Scientist: The target is a TOBE domain-containing protein from Solidesulfovibrio: MPASARNAFFGQVTHVRRGTLLTEVSLRAQGGLSLASVITTESFESLLLSEGAAVTALIKPPEVLVGRENGGLHTSARNNFKGRVTSLRSDGVAVEVMGKLDGGTPMCALITAKSLTSLEIKENDEVSFFFKAVNVILSAS

The starting antibody Fv, numbered sequentially along each chain, is: VH: EVQLQQSGAELARPGASVKLSCKASGYTFTNQIMQWVKQRPGQGLEWIGAILLGDGRTRYIQNFKGKATLTADKSSSTAYMQLSSLASEDSAVYYCARGPSPLFPWTMGYWGQGTSVTVSS VL: DIVMTQSPASLSMAIGEKVTIRCITSTDDDVLVNWYQQKPGEPPKLLISELSGRAPGVPSRFSSSGYGTDFVFTIENMLSEDVADYYCLQELEGSLTFGGGTKLEIK

Co-folded model of the target and the binder:
Amino acid sequence: MPASARNAFFGQVTHVRRGTLLTEVSLRAQGGLSLASVITTESFESLLLSEGAAVTALIKPPEVLVGRENGGLHTSARNNFKGRVTSLRSDGVAVEVMGKLDGGTPMCALITAKSLTSLEIKENDEVSFFFKAVNVILSAS
Amino acid sequence: EVQLQQSGAELARPGASVKLSCKASGYTFTNQIMQWVKQRPGQGLEWIGAILLGDGRTRYIQNFKGKATLTADKSSSTAYMQLSSLASEDSAVYYCARGPSPLFPWTMGYWGQGTSVTVSS
Amino acid sequence: DIVMTQSPASLSMAIGEKVTIRCITSTDDDVLVNWYQQKPGEPPKLLISELSGRAPGVPSRFSSSGYGTDFVFTIENMLSEDVADYYCLQELEGSLTFGGGTKLEIK
């Protein structure tokens, strides 16, 4: 995929915690990944979801943070996955960090070139990819 | 292979109601979403709503709330759409559509042949 | 209200030409876009699902691309059998909206 490739996780709903305005949906995705998404309760109702239902989780590359070892563990990000950098693609201002999570799932983050340099991220490095549940969008298509 | 067989054409007076059916054949009628689409003569497609066939939960676009009512009968593998308070703008072909598998429930991969509804005074 | 604006409304093309149809969503959220073909007197037919690709039996001359708000559907090498109406459909968390359609004719 060209720059800004979509991050998609195909899975099944494992748990639902409904609030008045917001609903937390937990899912088990390909590669053994456990993800959390927080969407409006209206959106949850519209998706006609239940435990066990097929669901796709989507996260935009700019919303994915990259950290070195344990970088995501002490943050408000509920989704934190260990992976390995497979390629880096820069336009001079921003860098696509492509990776492969444990279990083989591809992952893309879009970070600044300054951040890449500051973190000293290189091809084949082990990194954490992490992102907030509120930035995860659900679809059932 | 899944096939969706819709009920026959309807002719109705203004203010009446009609109930359209869509019978599925093929693999089991569980945990599937049946969707409904309207097409007025010479016009485009308009999404109406959906029903989760396993438990009867429904979703409608705003324009069809109060107009369309979706139900299902699991024992006969049949979904229904009732249109109420019929007016001339309700004259259209109505399609049902379903996902090709439980893994893609919102993908409209299978379509019925359509049911024509004509509202005339 | 999420709107899907489809253009052009009609298009005349010669056999062998490239057909391009565009849909623009009114939302900044990630949407998924599927593409449908409808011939006269027939129900719509799924051509391309964004997540699962071309439907079975759909030739490779049909393709789609796009992200964000702009989505493009392409037919390479138009054939007479491609004369039909074409629709995009956006999906966002259980909200589905068709574009207005494109009537494709032979020049």
């Amino acid at each position: 995929m060209p720059a800004s490739a979509r991050n998609a996780f195909f899975g099944q709903v494992t748990h639902v915690r409904r609030g008045t305005l917001l609903t937390e949906v937990s899912l088990r995705a390909q590669g053994g990944l456990s993800l959390a998404s927080v969407i409006t309760t209206e959106s949850f109702e519209s998706l006609l979801l239940s435990e066990g239902a097929a669901v796709t989780a989507l996260i935009k590359p700019p919303e994915v943070l990259v950290g070195r070892e344990n970088g995501g563990l002490h943050t408000s990000a509920r989704n934190n996955f260990k992976g390995r950098v497979t390629s880096l693609r820069s336009d001079g201002v921003a860098v696509e960090v492509m990776g492969k999570l444990d279990g083989g799932t591809p992952m893309c983050a879009l970070i600044t070139a300054k951040s890449l340099t500051s973190l000293e991220i290189k091809e084949n490095d082990e990194v954490s990819f992490f992102f907030k549940a509120v930035n995860v969008i659900l679809s059932a298509s | 292979e899944v096939q969706l067989q819709q009920s026959g054409a309807e002719l109705a007076r203004p203010g009446a109601s009609v109930k359209l059916s869509c019978k599925a054949s093929g693999y089991t009628f569980t945990n599937q979403i049946m969707q409904w689409v309207k097409q007025r003569p010479g016009q485009g497609l308009e999404w109406i709503g959906a029903i989760l066939l396993g438990d009867g939960r429904t979703r409608y676009i705003q324009n069809f709330k109060g107009k369309a009512t979706l139900t299902a009968d699991k024992s006969s593998s049949t979904a229904y759409m009732q249109l109420s308070s019929l007016a001339s703008e309700d004259s259209a072909v109505y399609y049902c559509a379903r996902g090709p598998s439980p893994l893609f429930p919102w993908t409209m991969g299978y379509w019925g042949q359509g049911t024509s509804v004509t509202v005339s005074s | 209200d999420i709107v899907m604006t489809q253009s052009p409304a009609s298009l005349s093309m010669a056999i062998g030409e490239k057909v391009t149809i565009r849909c623009i969503t009114s939302t900044d959220d990630d949407v998924l876009v599927n593409w449908y073909q409808q011939k006269p007197g027939e129900p719509p037919k799924l051509l391309i699902s964004e997540l699962s690709g071309r439907a079975p039996g759909v030739p490779s001359r049909f393709s789609s691309s796009g992200y964000g708000t702009d989505f493009v559907f392409t037919i390479e090498n138009m054939l007479s059998e491609d004369v039909a109406d074409y629709y995009c459909l956006q999906e966002l968390e259980g909200s589905l909206t068709f574009g207005g359609g494109t009537k494709l004719e032979i020049k």

Colleague: All structures and outcomes here are model predictions, plausible but not confirmed by measurement.

Scientist: What happens in the first trial, heavy-chain R57→L + light-chain D28→M + light-chain E50→W?

Colleague: Predicted binding is sharply reduced. Originally, R57 and D28 hydrogen-bond to target L49 and K60 respectively, and E50 forms a salt bridge with target R6. With hydrophobic replacements, the antibody cannot be placed reliably, and no single change can be blamed.

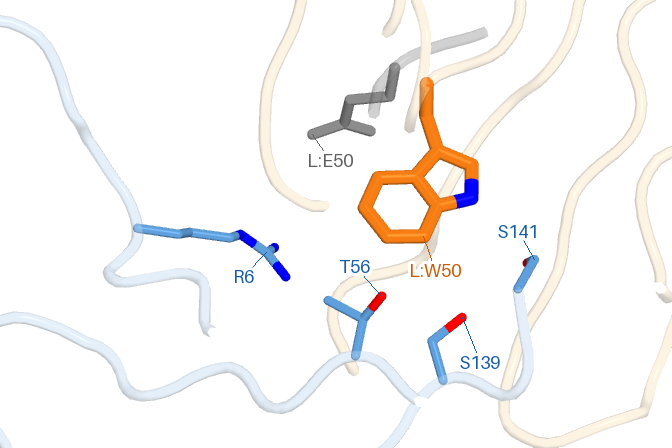
Light-chain E50→W near target R6, T56, S139 and S141, with the old side chain gray, the new orange and target residues blue. These views use one predicted model apiece and draw its polar contacts as dashes; the text counts only contacts that most of the models share.

Scientist: And light-chain D30→Y, in CDR-L1?

Colleague: It ranks higher and becomes the template, the design that further changes build on. Aspartate touches only target K60, whereas tyrosine lies against R6, L58, I59, K60 and I137. Its ring probably suits this patch of hydrophobic and long basic side chains.

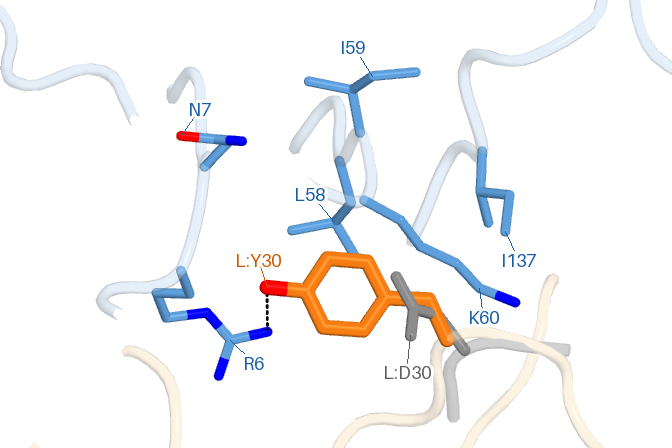
Light-chain D30→Y with target R6, L58, I59, K60 and I137.

Scientist: What about heavy-chain W106→L + light-chain Y30→F + light-chain E93→A?

Colleague: That ranks far below the template. Beforehand, W106 hydrogen-bonds to the target's L47 backbone, Y30 covers its patch, and E93 bonds to target S43 and L138. Each replacement removes a hydrogen-bonding group, but no dependable pose emerges to show which loss matters.

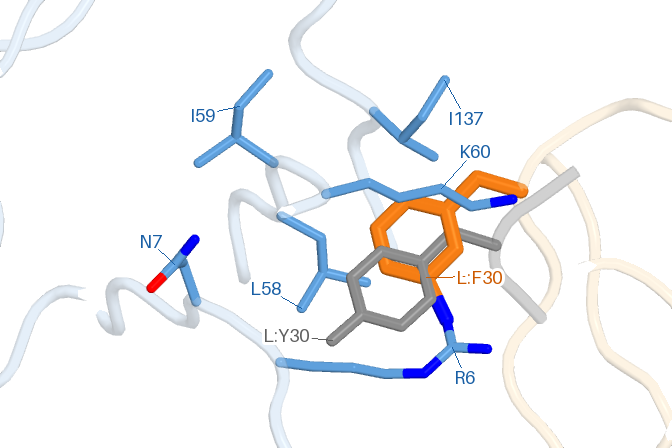
Light-chain Y30→F with target R6, L58, K60 and I137.

Scientist: How does heavy-chain W106→R fare, in CDR-H3?

Colleague: Predicted binding is greatly improved, and the template takes it. Arginine gives up tryptophan's packing on target L47 and L48 but hydrogen-bonds to the backbone of S46 as well as L47, while its own backbone bonds to target A140. A flexible donor plausibly suits these carbonyls. Heavy-chain R57 also gains a bond to target S50, and heavy-chain R59 a salt bridge to E42, although light-chain E93 loses its bond to target L138.

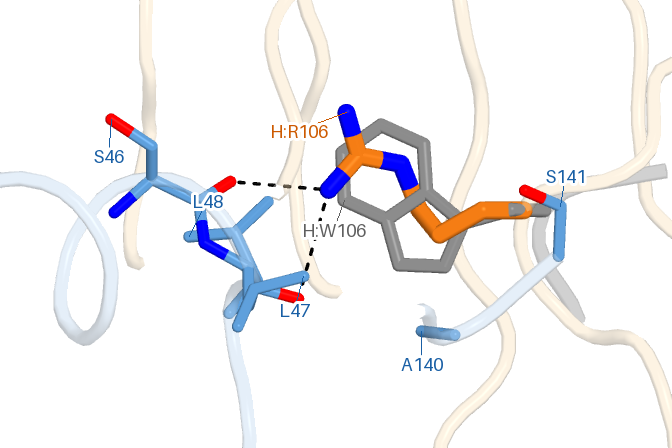
Heavy-chain W106→R with target S46, L47, L48, A140 and S141.

Scientist: What comes of heavy-chain F104→S + light-chain E91→P + light-chain E93→K?

Colleague: A large reduction in predicted binding. F104's packing on target S141 fades, E91's hydrogen bonds to target S139 and S141 disappear, and position 93 trades target S43 and I137 for a bond to S46. The loosened hold on the target's tail may matter, though this trial cannot separate the changes.

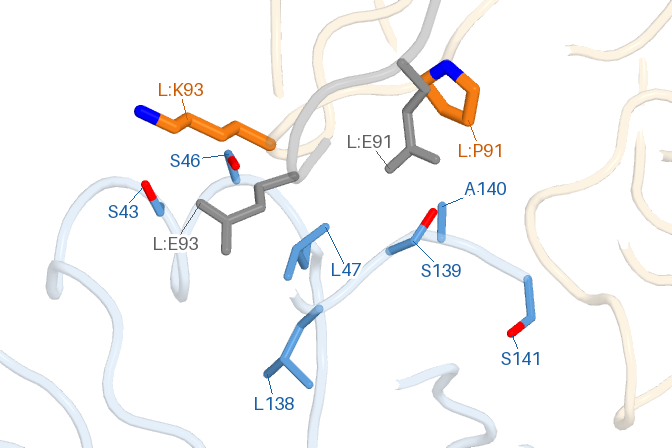
Light-chain E91→P + E93→K with target S43, S46, S139 and S141.

Scientist: And light-chain L51→Y, in CDR-L2?

Colleague: It ranks lower. Leucine rests on target F10 and T56; tyrosine keeps F10, leaves T56 and reaches R6, A8 and L58. Heavy-chain R57 also loses its bond to target S50, so the bulkier ring may shift the fit despite touching more.

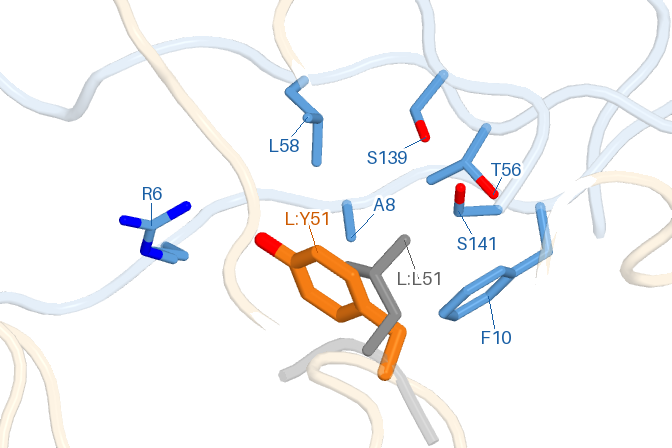
Light-chain L51→Y with target R6, A8, F10, T56 and L58.

Scientist: What about heavy-chain R106→W + light-chain Y30→D + light-chain E93→Q?

Colleague: Predicted binding is much reduced. Position 106 loses its bond to target S46, and position 30 retreats to target K60 alone. Q93 bonds to target S43 and L138. Undoing both earlier gains probably explains the drop, leaving glutamine's own effect unclear.

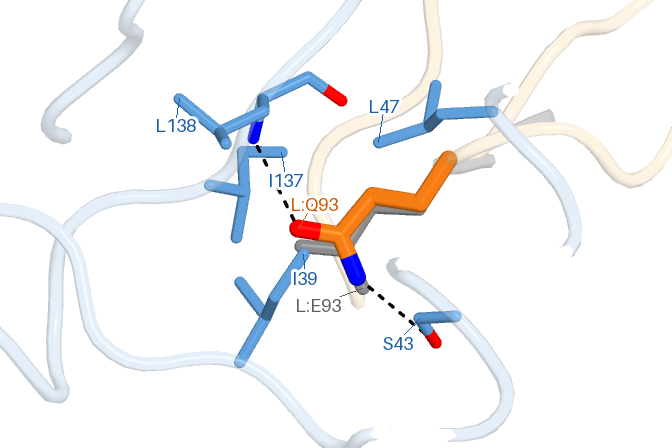
Light-chain E93→Q with target I39, S43, L47, I137 and L138.

Scientist: How does light-chain E93→F do, in CDR-L3?

Colleague: It ranks about level, so the template keeps glutamate. Phenylalanine loses the hydrogen bond to target S43 but adds packing on I39 and L138, perhaps an even exchange on this partly hydrophobic surface.

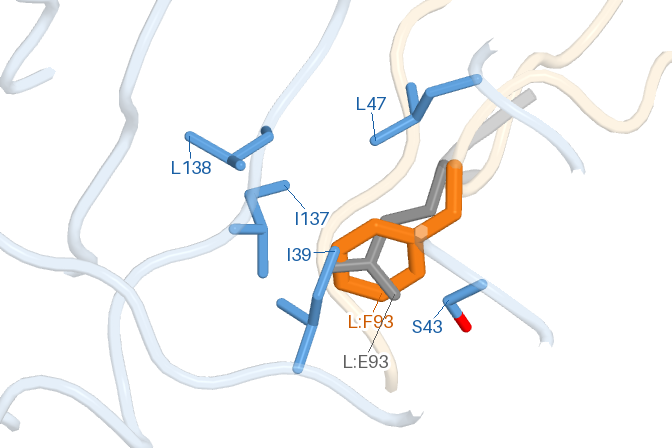
Light-chain E93→F with target I39, S43, I137 and L138.

Scientist: And heavy-chain P102→R, in CDR-H3?

Colleague: Predicted binding is essentially unchanged, and proline stays. It only grazes target A54, and arginine merely brushes Q12 and A54, suggesting a position at the rim of the interface.

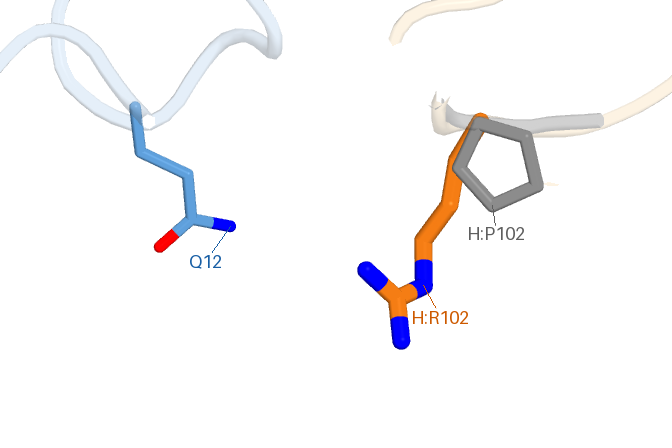
Heavy-chain P102→R near target Q12.

Scientist: What does light-chain Y30→S do?

Colleague: The design ranks far lower. Of tyrosine's broad patch, serine touches only target L58. Light-chain D29 gains a salt bridge to target K60, but heavy-chain contacts with target S50, A140 and S141 are lost. Like aspartate, serine seems too small to cover this surface.

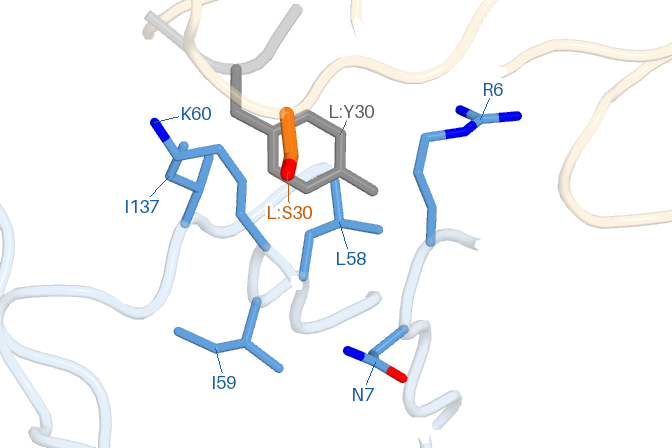
Light-chain Y30→S with target R6, L58, I59, K60 and I137.

Scientist: What about heavy-chain R57→H, in CDR-H2?

Colleague: Predicted binding is reduced. Arginine lies against target L48 and hydrogen-bonds to S50 and the L49 backbone. Histidine scarcely meets L48 and makes neither bond, probably for lack of reach.

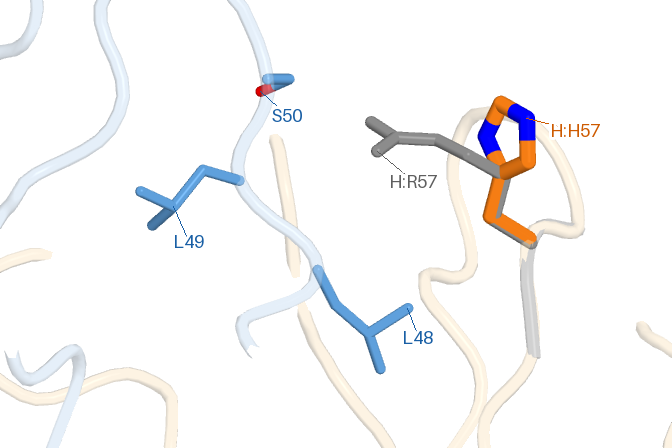
Heavy-chain R57→H with target L48, L49 and S50.

Scientist: And light-chain E91→T, in CDR-L3?

Colleague: That ranks far lower. Glutamate hydrogen-bonds to target S139 and S141, while the shorter threonine hardly reaches S139. Heavy-chain contacts rearrange too, and the salt bridge to target E42 goes. Glutamate's length and acceptor oxygens appear important, consistent with the trial containing proline here.

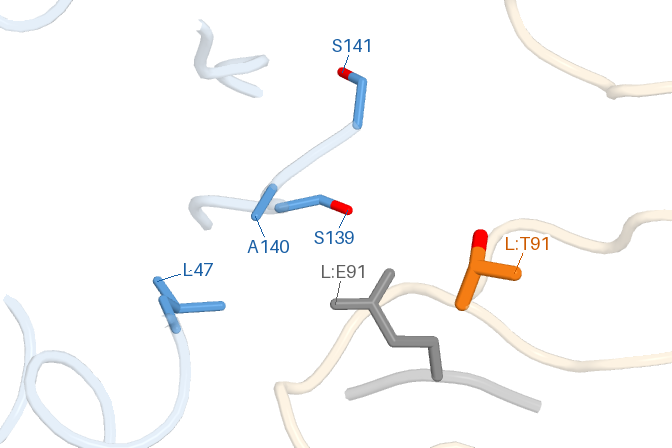
Light-chain E91→T with target L47, S139, A140 and S141.

Scientist: How does heavy-chain I51→G fare, in CDR-H2?

Colleague: It leaves predicted binding about the same and is not kept. Both residues only skim target L48, so there is apparently little contact to lose.

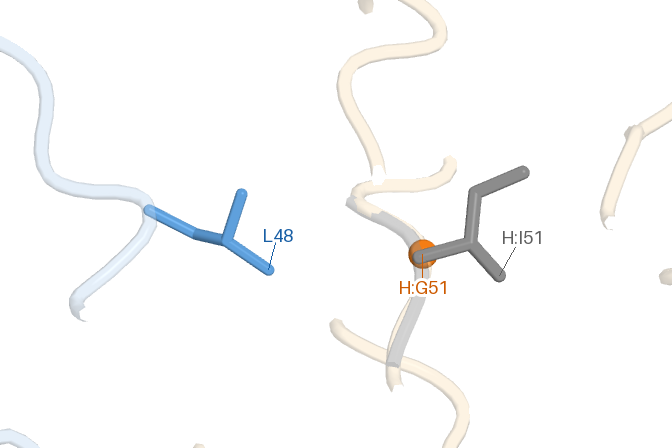
Heavy-chain I51→G near target L48.

Scientist: What comes of heavy-chain R59→K + light-chain E93→Q + light-chain S95→N?

Colleague: Predicted binding is improved, and all three enter the template. In CDR-H2, K59 exchanges arginine's salt bridges to target E42 and E45 for a hydrogen bond to S46. Q93 bonds to the target's L138 backbone instead of S43 and adds packing on L47. N95 brushes target S46, where serine has no steady contact. Glutamine's amide can donate to a backbone carbonyl, which may help, but no change is isolated, and these mixed contacts do not clearly explain the gain.

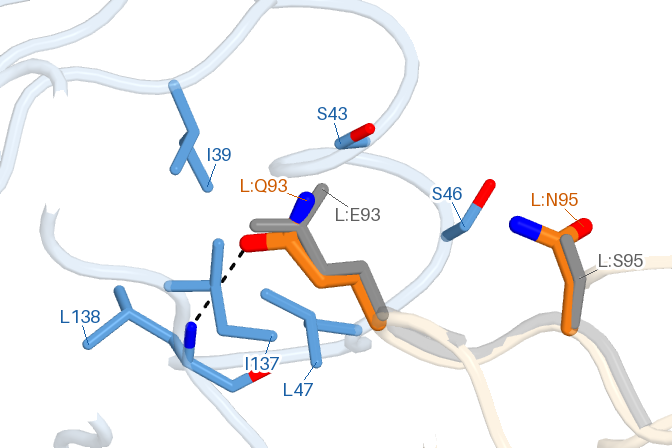
Light-chain E93→Q + S95→N with target S43, S46, L47, I137 and L138.

Scientist: Which design is best overall?

Colleague: The one with heavy-chain R59→K + W106→R and light-chain D30→Y + E93→Q + S95→N. It ranks far above the start, with a confidently predicted interface: VH: EVQLQQSGAELARPGASVKLSCKASGYTFTNQIMQWVKQRPGQGLEWIGAILLGDGRTKYIQNFKGKATLTADKSSSTAYMQLSSLASEDSAVYYCARGPSPLFPRTMGYWGQGTSVTVSS VL: DIVMTQSPASLSMAIGEKVTIRCITSTDDYVLVNWYQQKPGEPPKLLISELSGRAPGVPSRFSSSGYGTDFVFTIENMLSEDVADYYCLQELQGNLTFGGGTKLEIK

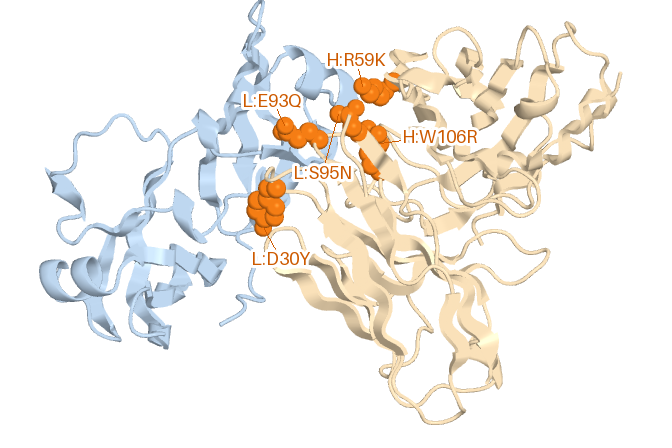
The final complex, with the target pale blue, the binder pale orange and side chains that differ from the start as orange spheres.

Scientist: So what does this target want from a binder?

Colleague: The predictions favor a large aromatic, tyrosine, at light-chain 30, covering target R6, L58 to K60 and I137. They also favor long hydrogen-bonding side chains: arginine at heavy-chain 106 for the target's S46 and L47 backbone, arginine at heavy-chain 57 for target L49 and S50, and glutamate at light-chain 91 for target S139 and S141. Heavy-chain K59 with light-chain Q93 and N95 is favored as a set, while light-chain 93 and heavy-chain 51 and 102 tolerate the single changes tried.

They argue against small residues at light-chain 30, shorter ones at light-chain 91 or heavy-chain 57, and tyrosine in place of leucine at light-chain 51.